# Fitting a minibinder to a bacterial glutaredoxin

This site on a glutaredoxin from Alphaproteobacteria posed a mixed chemical problem: a binder had to cover exposed aromatic and aliphatic side chains while accommodating basic residues on one side and acidic residues on the other.

Target sequence: MSGIHEFIDNEVKTNDVVLFMKGTPQFPQCGFSGQVVQILDYLGVDYKGVNVLADAEIRQGIKDYSNWPTIPQLYVKGEFVGGCDIVREMFQSGELQTHLQGQGVAVRGAA

Starting minibinder, 94 residues: LKEKYELKKRLVRKYMGAFLYYLDRGNSEGALNALASFVSEVEKTKSNRVILLILRWGLGAVYERADSKPLTKQQAEVIEKAAARLKELIAKYQ

Structure prediction before any mutation:
């Protein structure tokens, strides 16, 4: 039996980095989503963008899945990392880069 | 992941989660009490940077709920009060 939780669970477990966002990576439709895209692009991270505006079931489902009430939501190796504010703070401190590297995700400038 | 982000996530999940739970069930008093509890717990933190981070998460939750589903007149009034209170506090700690 498939459902929105099964879809989300499959996406986060079969892709190393997934960003649930408003809009697409090429055309973000919310400033918060755009900021996470800018960070990931700066770091050279390969990720899958999932546009929650294309499907209201995904939009509500991702909030239920993570028990987190806002969009965007970043997942790394199946683990919910945070929304825009956590991701931005982790980027500014270097903690995001360290976390990605520790999970085996390629990051620009890592050596 | 850093333990400090998990503790901050728990605060938002607990109190803003309760706010949304009561709001969606038409319990305005419960929603506003949950918001008051959110503010009370956030203000125990001594770091303005941390307070602002958590308050902005809370405000984001209020805006996402308002944007994602229709509101009754009663729910819209609660949303407006919650947003106004959170914006006031964000201005306080900047």

Each round changed the incumbent, the best design so far, and was judged against it. All structures and outcomes came from comparing computed models, and none was measured.

## 1. L1R

The binder's first residue, L1, lay in a loop against target H99. Next to the incumbent, the L1R variant was predicted to bind about equally well. The arginine only grazed target E95, suggesting that this terminus contributed little.

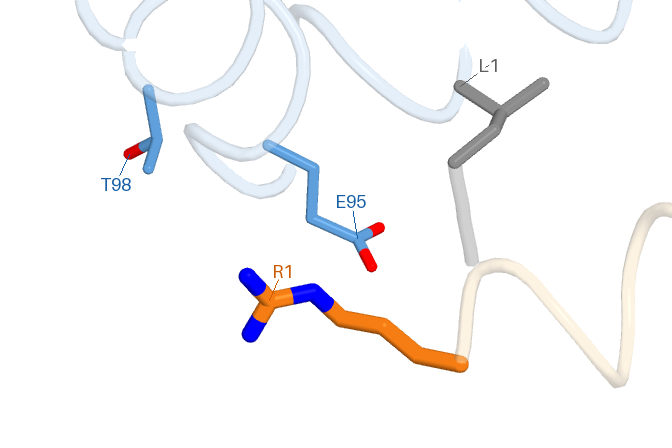
L1R near target E95 and T98, with the old binder overlaid on the new pose, the old side chain gray, the new one orange and target residues blue. Here and below, any dashes link polar atoms that lie close in one sampled model; the description keeps to bonds found in a majority of the models.

## 2. W57A

W57, in binder helix 3, rested on target W68, D85 and I86. Swapping in alanine gave a far stronger predicted binder, which became the incumbent. A57 still touched W68, and binder K8 reached W68 and I86, although K4 lost its salt bridge to target E95. The bulky indole had probably kept the helices from seating well.

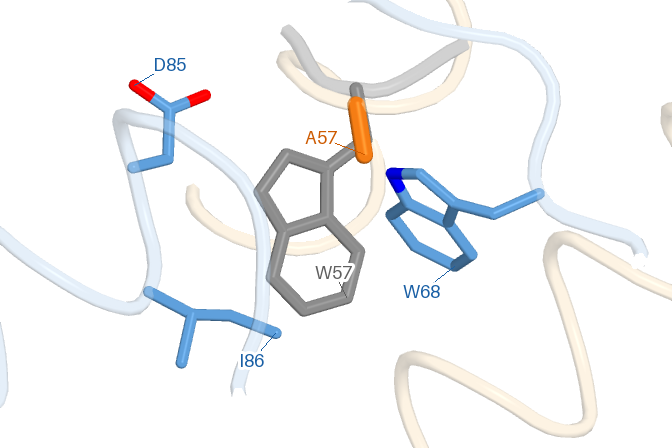
W57A with target W68, D85 and I86.

## 3. E64Q

E64, in binder helix 3, formed salt bridges with target K22, R59 and K63. The E64Q variant's computed affinity decreased sharply, and it could not be placed reliably on the target. Glutamine keeps glutamate's shape without its charge, so the basic cluster likely needed an anion here.

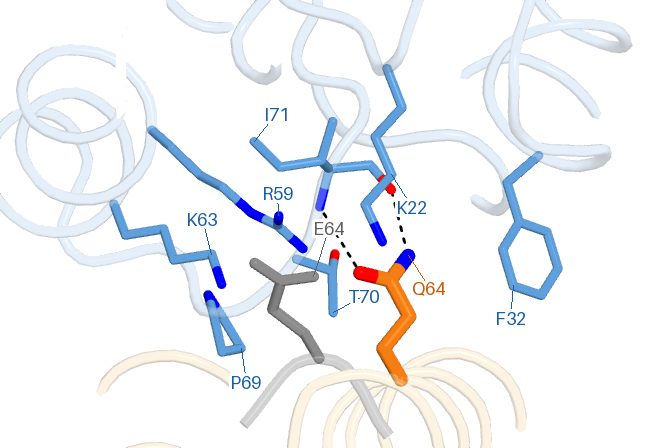
E64Q amid target residues including K22, R59 and K63.

## 4. E64M

Methionine next replaced the same salt-bridging glutamate. Under E64M, modelled affinity went down steeply, and no dependable pose emerged. A flexible nonpolar chain presumably offered the target's charged groups little in return for covering them.

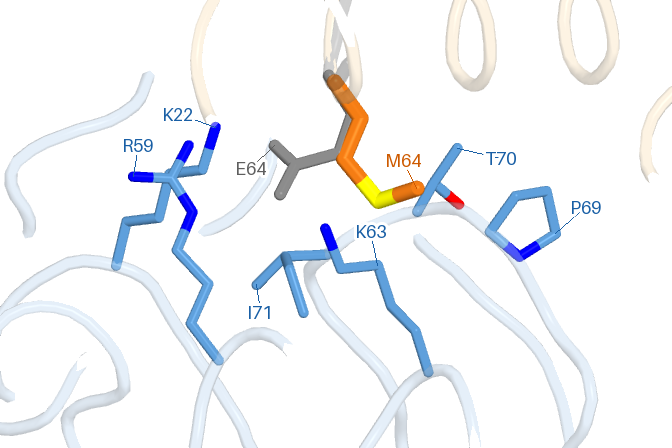
E64M overlaid on the earlier pose, near target K22, R59 and K63.

## 5. G60H

G60, in binder helix 3, only brushed target T70. The G60H variant was predicted to bind better than the incumbent and replaced it. Histidine lay against target F32 and T70 and hydrogen-bonded to the I71 backbone, while binder K8 and A57 left target W68. Filling the space beside the glycine apparently outweighed those losses.

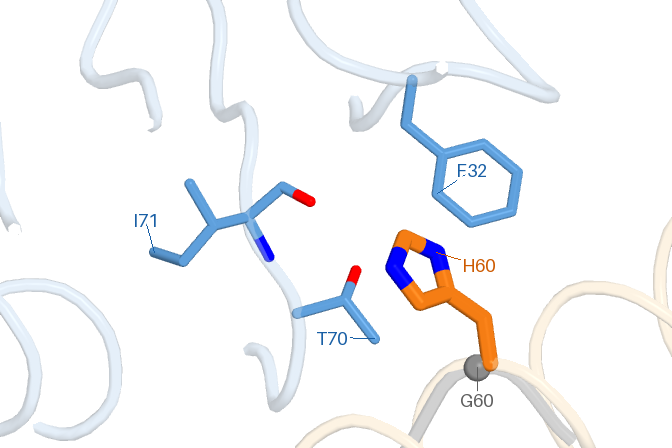
G60H with target F32, T70 and I71.

## 6. L1H and E64L

Binder L1 now touched target E95, while E64 held its salt bridges and leaned on target K63 and T70. Swapping in L1H and E64L left a far weaker predicted binder with an uncertain pose. Neither change was tested alone, though the result resembled the earlier losses of charge at position 64.

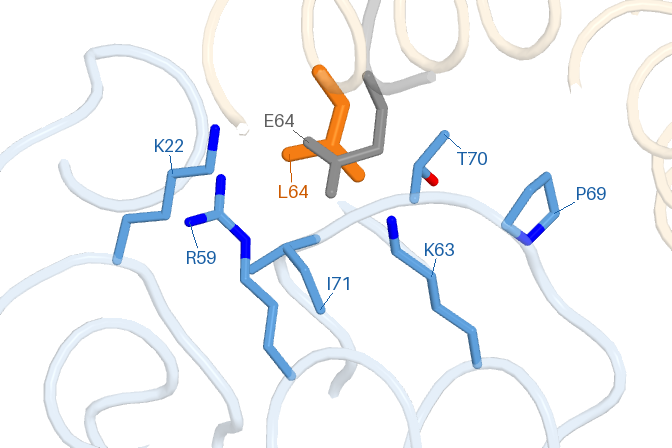
E64L with target K22, R59, K63 and T70.

## 7. K8A and G17N

Neither K8 nor G17, both in binder helix 1, had a steady target contact at this stage. With K8A and G17N, computed affinity increased greatly, and both were carried forward.

A8 met target I86, and N17 hydrogen-bonded to target N67, including its backbone. Binder Y5 gained a hydrogen bond to target S93, while binder R49 and L53 reached target E89 and I86, respectively. Either relief from the long lysine or the new polar contacts could have helped, and this round alone could not separate them.

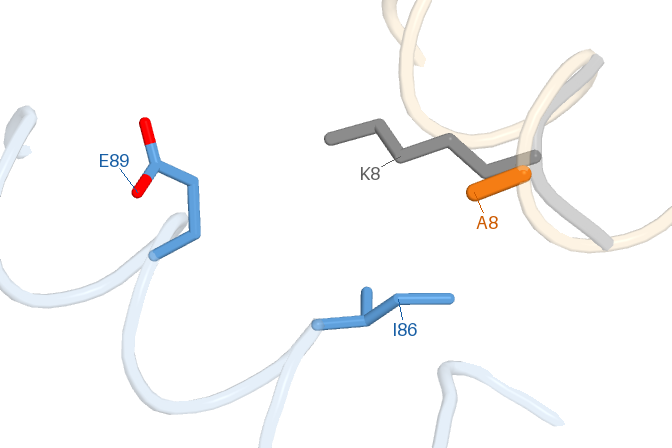
K8A with target I86 and E89.

## 8. R56K

R56, in binder helix 3, sat near the like charge of target R88. Under R56K, predicted affinity held steady, and the incumbent stayed. Lysine skimmed target D85 and R88 and, being positive too, probably left the electrostatics much the same.

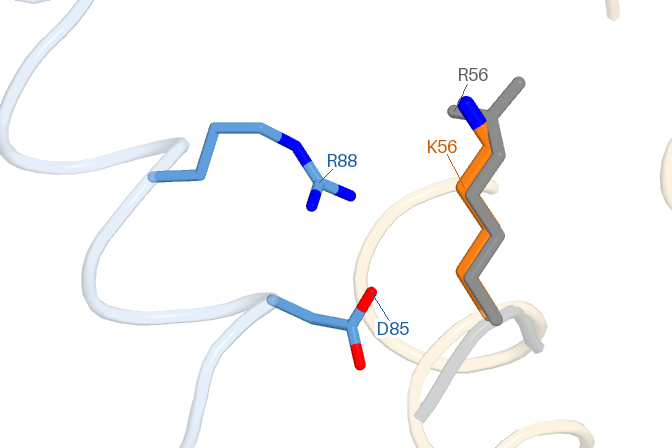
R56K with target D85 and R88.

## 9. L53R

L53, in binder helix 3, lay across target D85, I86 and E89. Next to the incumbent, the L53R variant was modelled to bind worse. Arginine formed a salt bridge with E89 but left D85 and I86, and binder Y5, A8 and R49 also lost contacts. The ion pair seemingly could not repay the lost nonpolar packing.

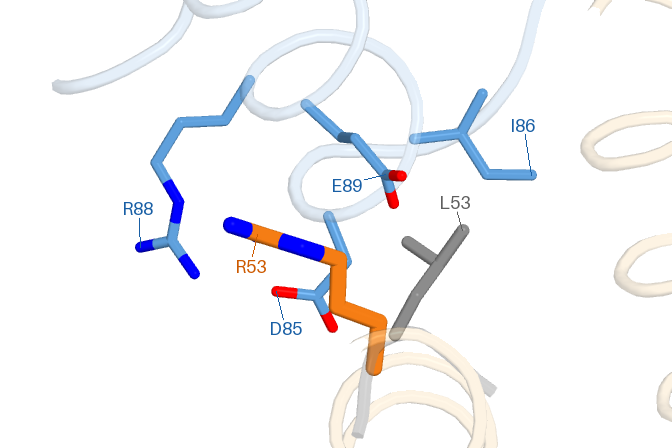
L53R with target D85, I86, R88 and E89.

## 10. V12R and L53V

V12, in binder helix 1, rested on target W68 and P69, and L53 on target D85, I86 and E89. Swapping in V12R and L53V gave a much weaker predicted binder.

Both positions kept their partners, and R12 added a hydrogen bond to target T70. However, binder K4, A8 and R49 lost contacts, and binder E6 approached the like charge of target E79. Arginine may have crowded a nonpolar patch, or valine may have packed less fully, but neither effect was isolated.

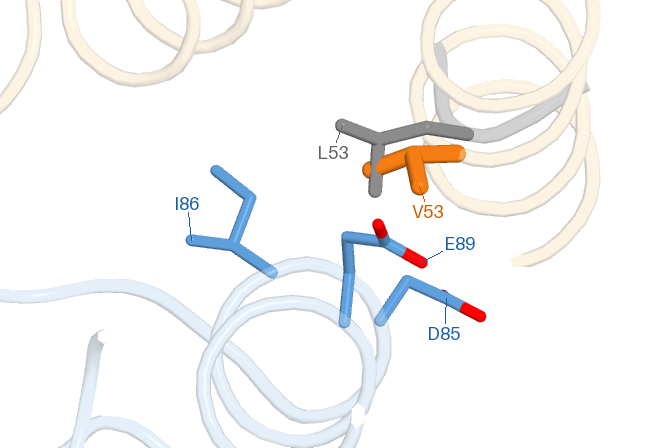
L53V with target D85, I86 and E89.

## 11. A61T

A61, in binder helix 3, touched target P69. The A61T variant's computed affinity was maintained, and alanine stayed. Threonine kept the P69 contact, suggesting room for a slightly larger side chain without any reward for it.

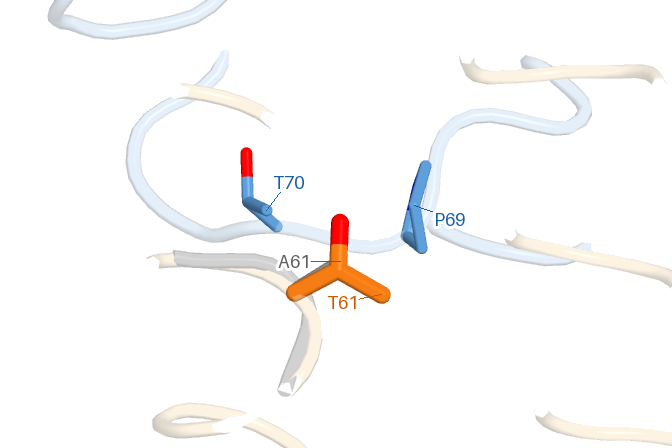
A61T with target P69 and T70.

## 12. L53Y

Tyrosine replaced the binder leucine that spanned target D85, I86 and E89. Under L53Y, modelled affinity barely moved, and leucine was retained. The ring left D85 but, unlike arginine, still covered I86 as well as E89, which may explain the tolerance.

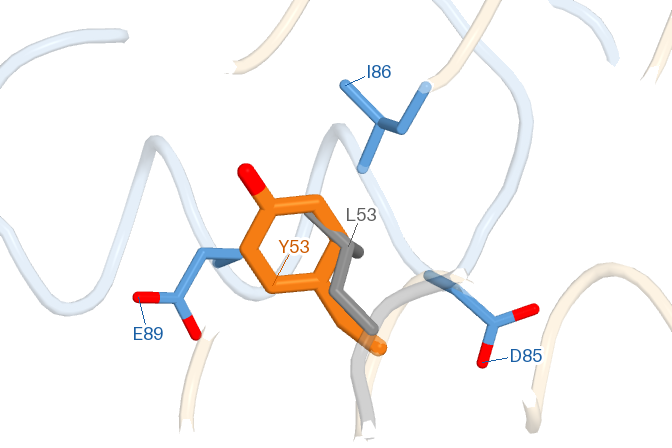
L53Y with target D85, I86 and E89.

## 13. N17E and E64Y

Binder N17 hydrogen-bonded to target N67, and E64 paired with the target's basic cluster. The variant with N17E and E64Y was predicted to bind worse than the incumbent. E17 traded the N67 bonds for contact with target P69, and Y64 lay on target K22, P69, T70 and I71 without salt bridges. Aromatic packing may have partly offset the missing charge, though the pairing obscured each change's share.

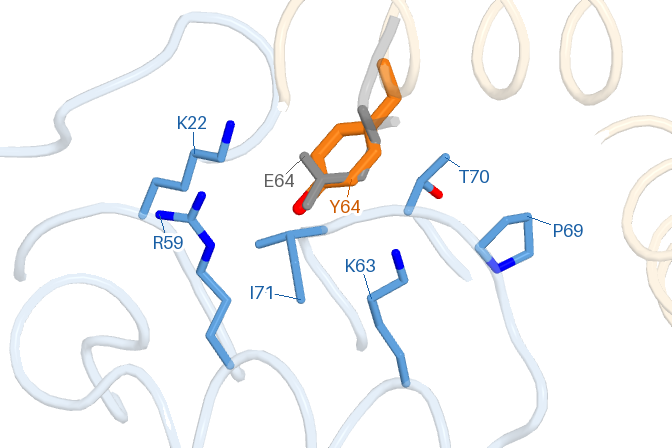
E64Y with target K22, R59, K63, P69, T70 and I71.

## 14. S68V

S68, in binder helix 3, made only glancing contact with target R59 and K63. Swapping in valine left an about equally good predicted binder, and the incumbent stood. Valine came no closer to engaging them, as might be expected at the interface rim.

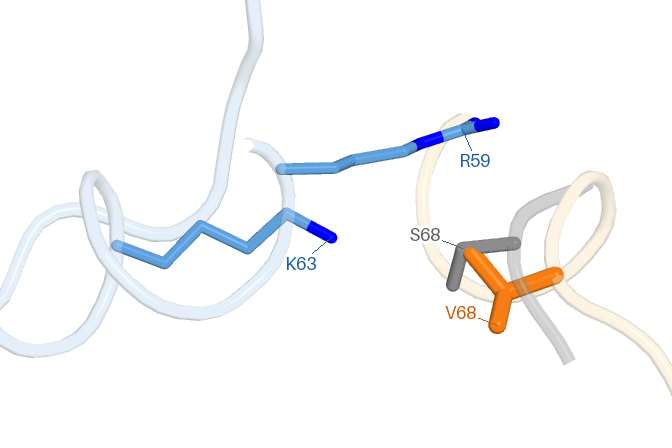
S68V with target R59 and K63.

## 15. R13N and L20V

In binder helix 1, R13 hydrogen-bonded to the backbone of target S66 and lay along N67, while L20 grazed target P69. With R13N and L20V, computed affinity decreased. N13 kept N67 but lost the backbone bond, V20 had no steady partner, and binder Y5 and A8 lost contacts. Shorter reach at either position could have been responsible.

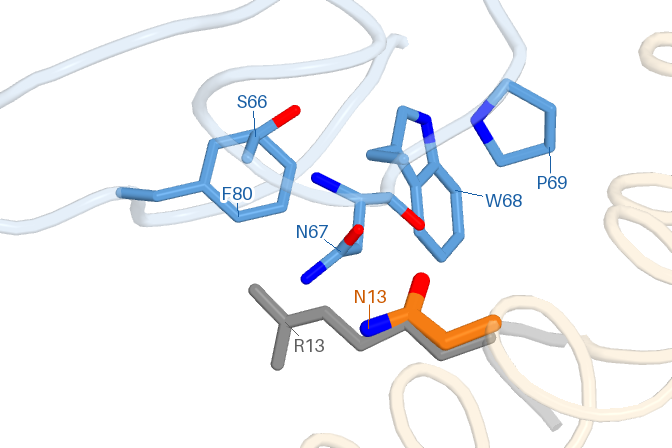
R13N with target S66, N67, W68, P69 and F80.

## 16. K9I

K9, in binder helix 1, lay against target W68, F80 and I86 and hydrogen-bonded to the F80 and V81 backbone. Under K9I, predicted affinity held steady, and lysine stayed. Isoleucine kept the packing without the hydrogen bonds, so the lysine's hydrocarbon stretch probably mattered more than its amine.

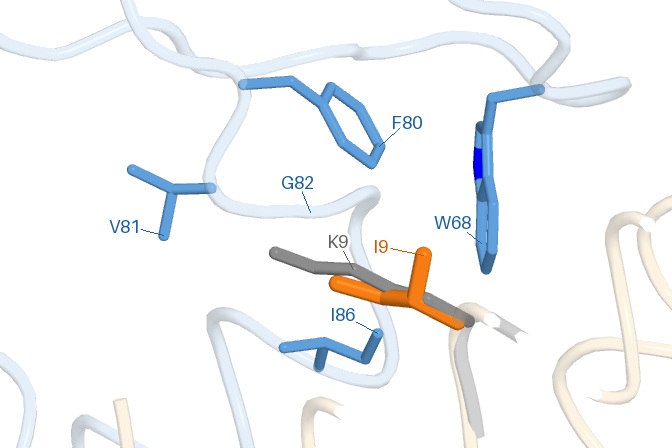
K9I with target W68, F80, V81, G82 and I86.

## 17. N17G

Binder N17, hydrogen-bonded to target N67, was returned to glycine. Next to the incumbent, this variant was modelled to bind about equally well, and asparagine was retained.

The N67 bonds vanished at little cost, pointing to K8A as the main source of the gain in round 7. Binder A8 also lost touch with target I86, so removing the lysine probably counted for more than the alanine's own contact.

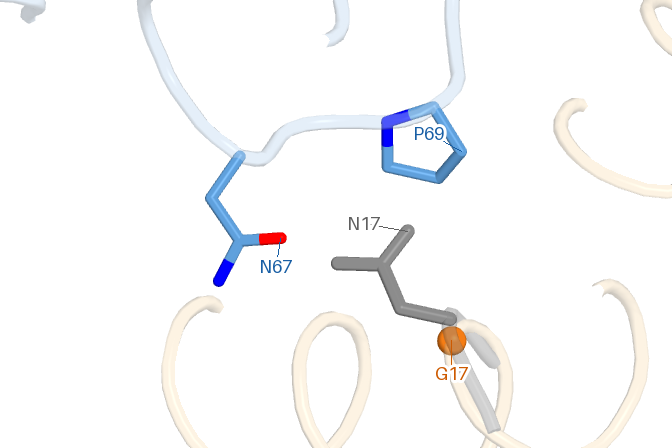
N17G with target N67 and P69.

## 18. Y5I

Y5, in binder helix 1, covered target I86, E89, M90 and E95 and hydrogen-bonded to S93 and E95. Swapping in isoleucine left a comparable predicted binder, and the incumbent stood. I5 kept only I86 and M90, suggesting that nonpolar contact was sufficient here.

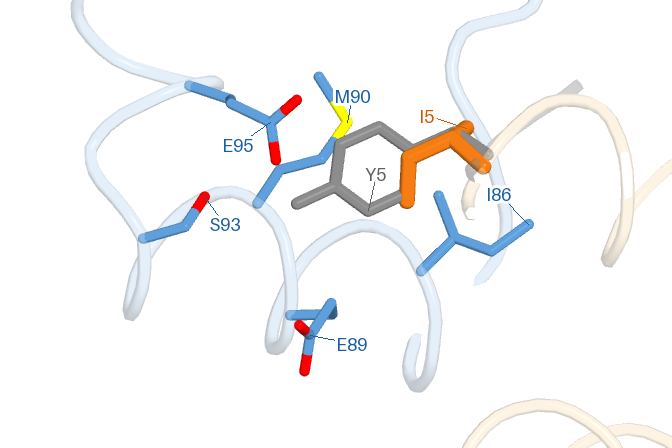
Y5I with target I86, E89, M90, S93 and E95.

## The resulting design and the target's preferences

The best design was the one from round 7, carrying K8A, G17N, W57A and G60H. It was predicted to bind far better than the start, with a confidently modelled interface.

Final sequence: LKEKYELAKRLVRKYMNAFLYYLDRGNSEGALNALASFVSEVEKTKSNRVILLILRAGLHAVYERADSKPLTKQQAEVIEKAAARLKELIAKYQ

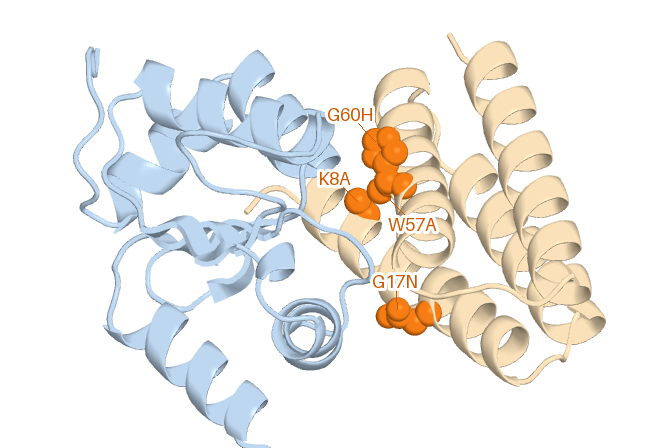
The final complex, with the target pale blue, the binder pale orange and side chains that differ from the start as orange spheres.

The predictions favored glutamate at binder position 64, facing target K22, R59 and K63, and every variant lacking it fared worse. They also favored small side chains at binder positions 57 and 8, near target W68 and I86. Histidine was preferred to glycine at 60, where in the final model it touched target F32 and hydrogen-bonded to D85.

Across the target's nonpolar surface, the models favored hydrocarbon contact: tyrosine or isoleucine at binder position 5, lysine or isoleucine at 9, and leucine or tyrosine at 53. Positions 1, 17, 56, 61 and 68 tolerated the single changes tried.

The predictions argued against tryptophan at 57, lysine at 8, arginine at 53 and an uncharged residue at 64. They gave weaker grounds for keeping binder V12, R13 and L20, which were only ever changed alongside another residue.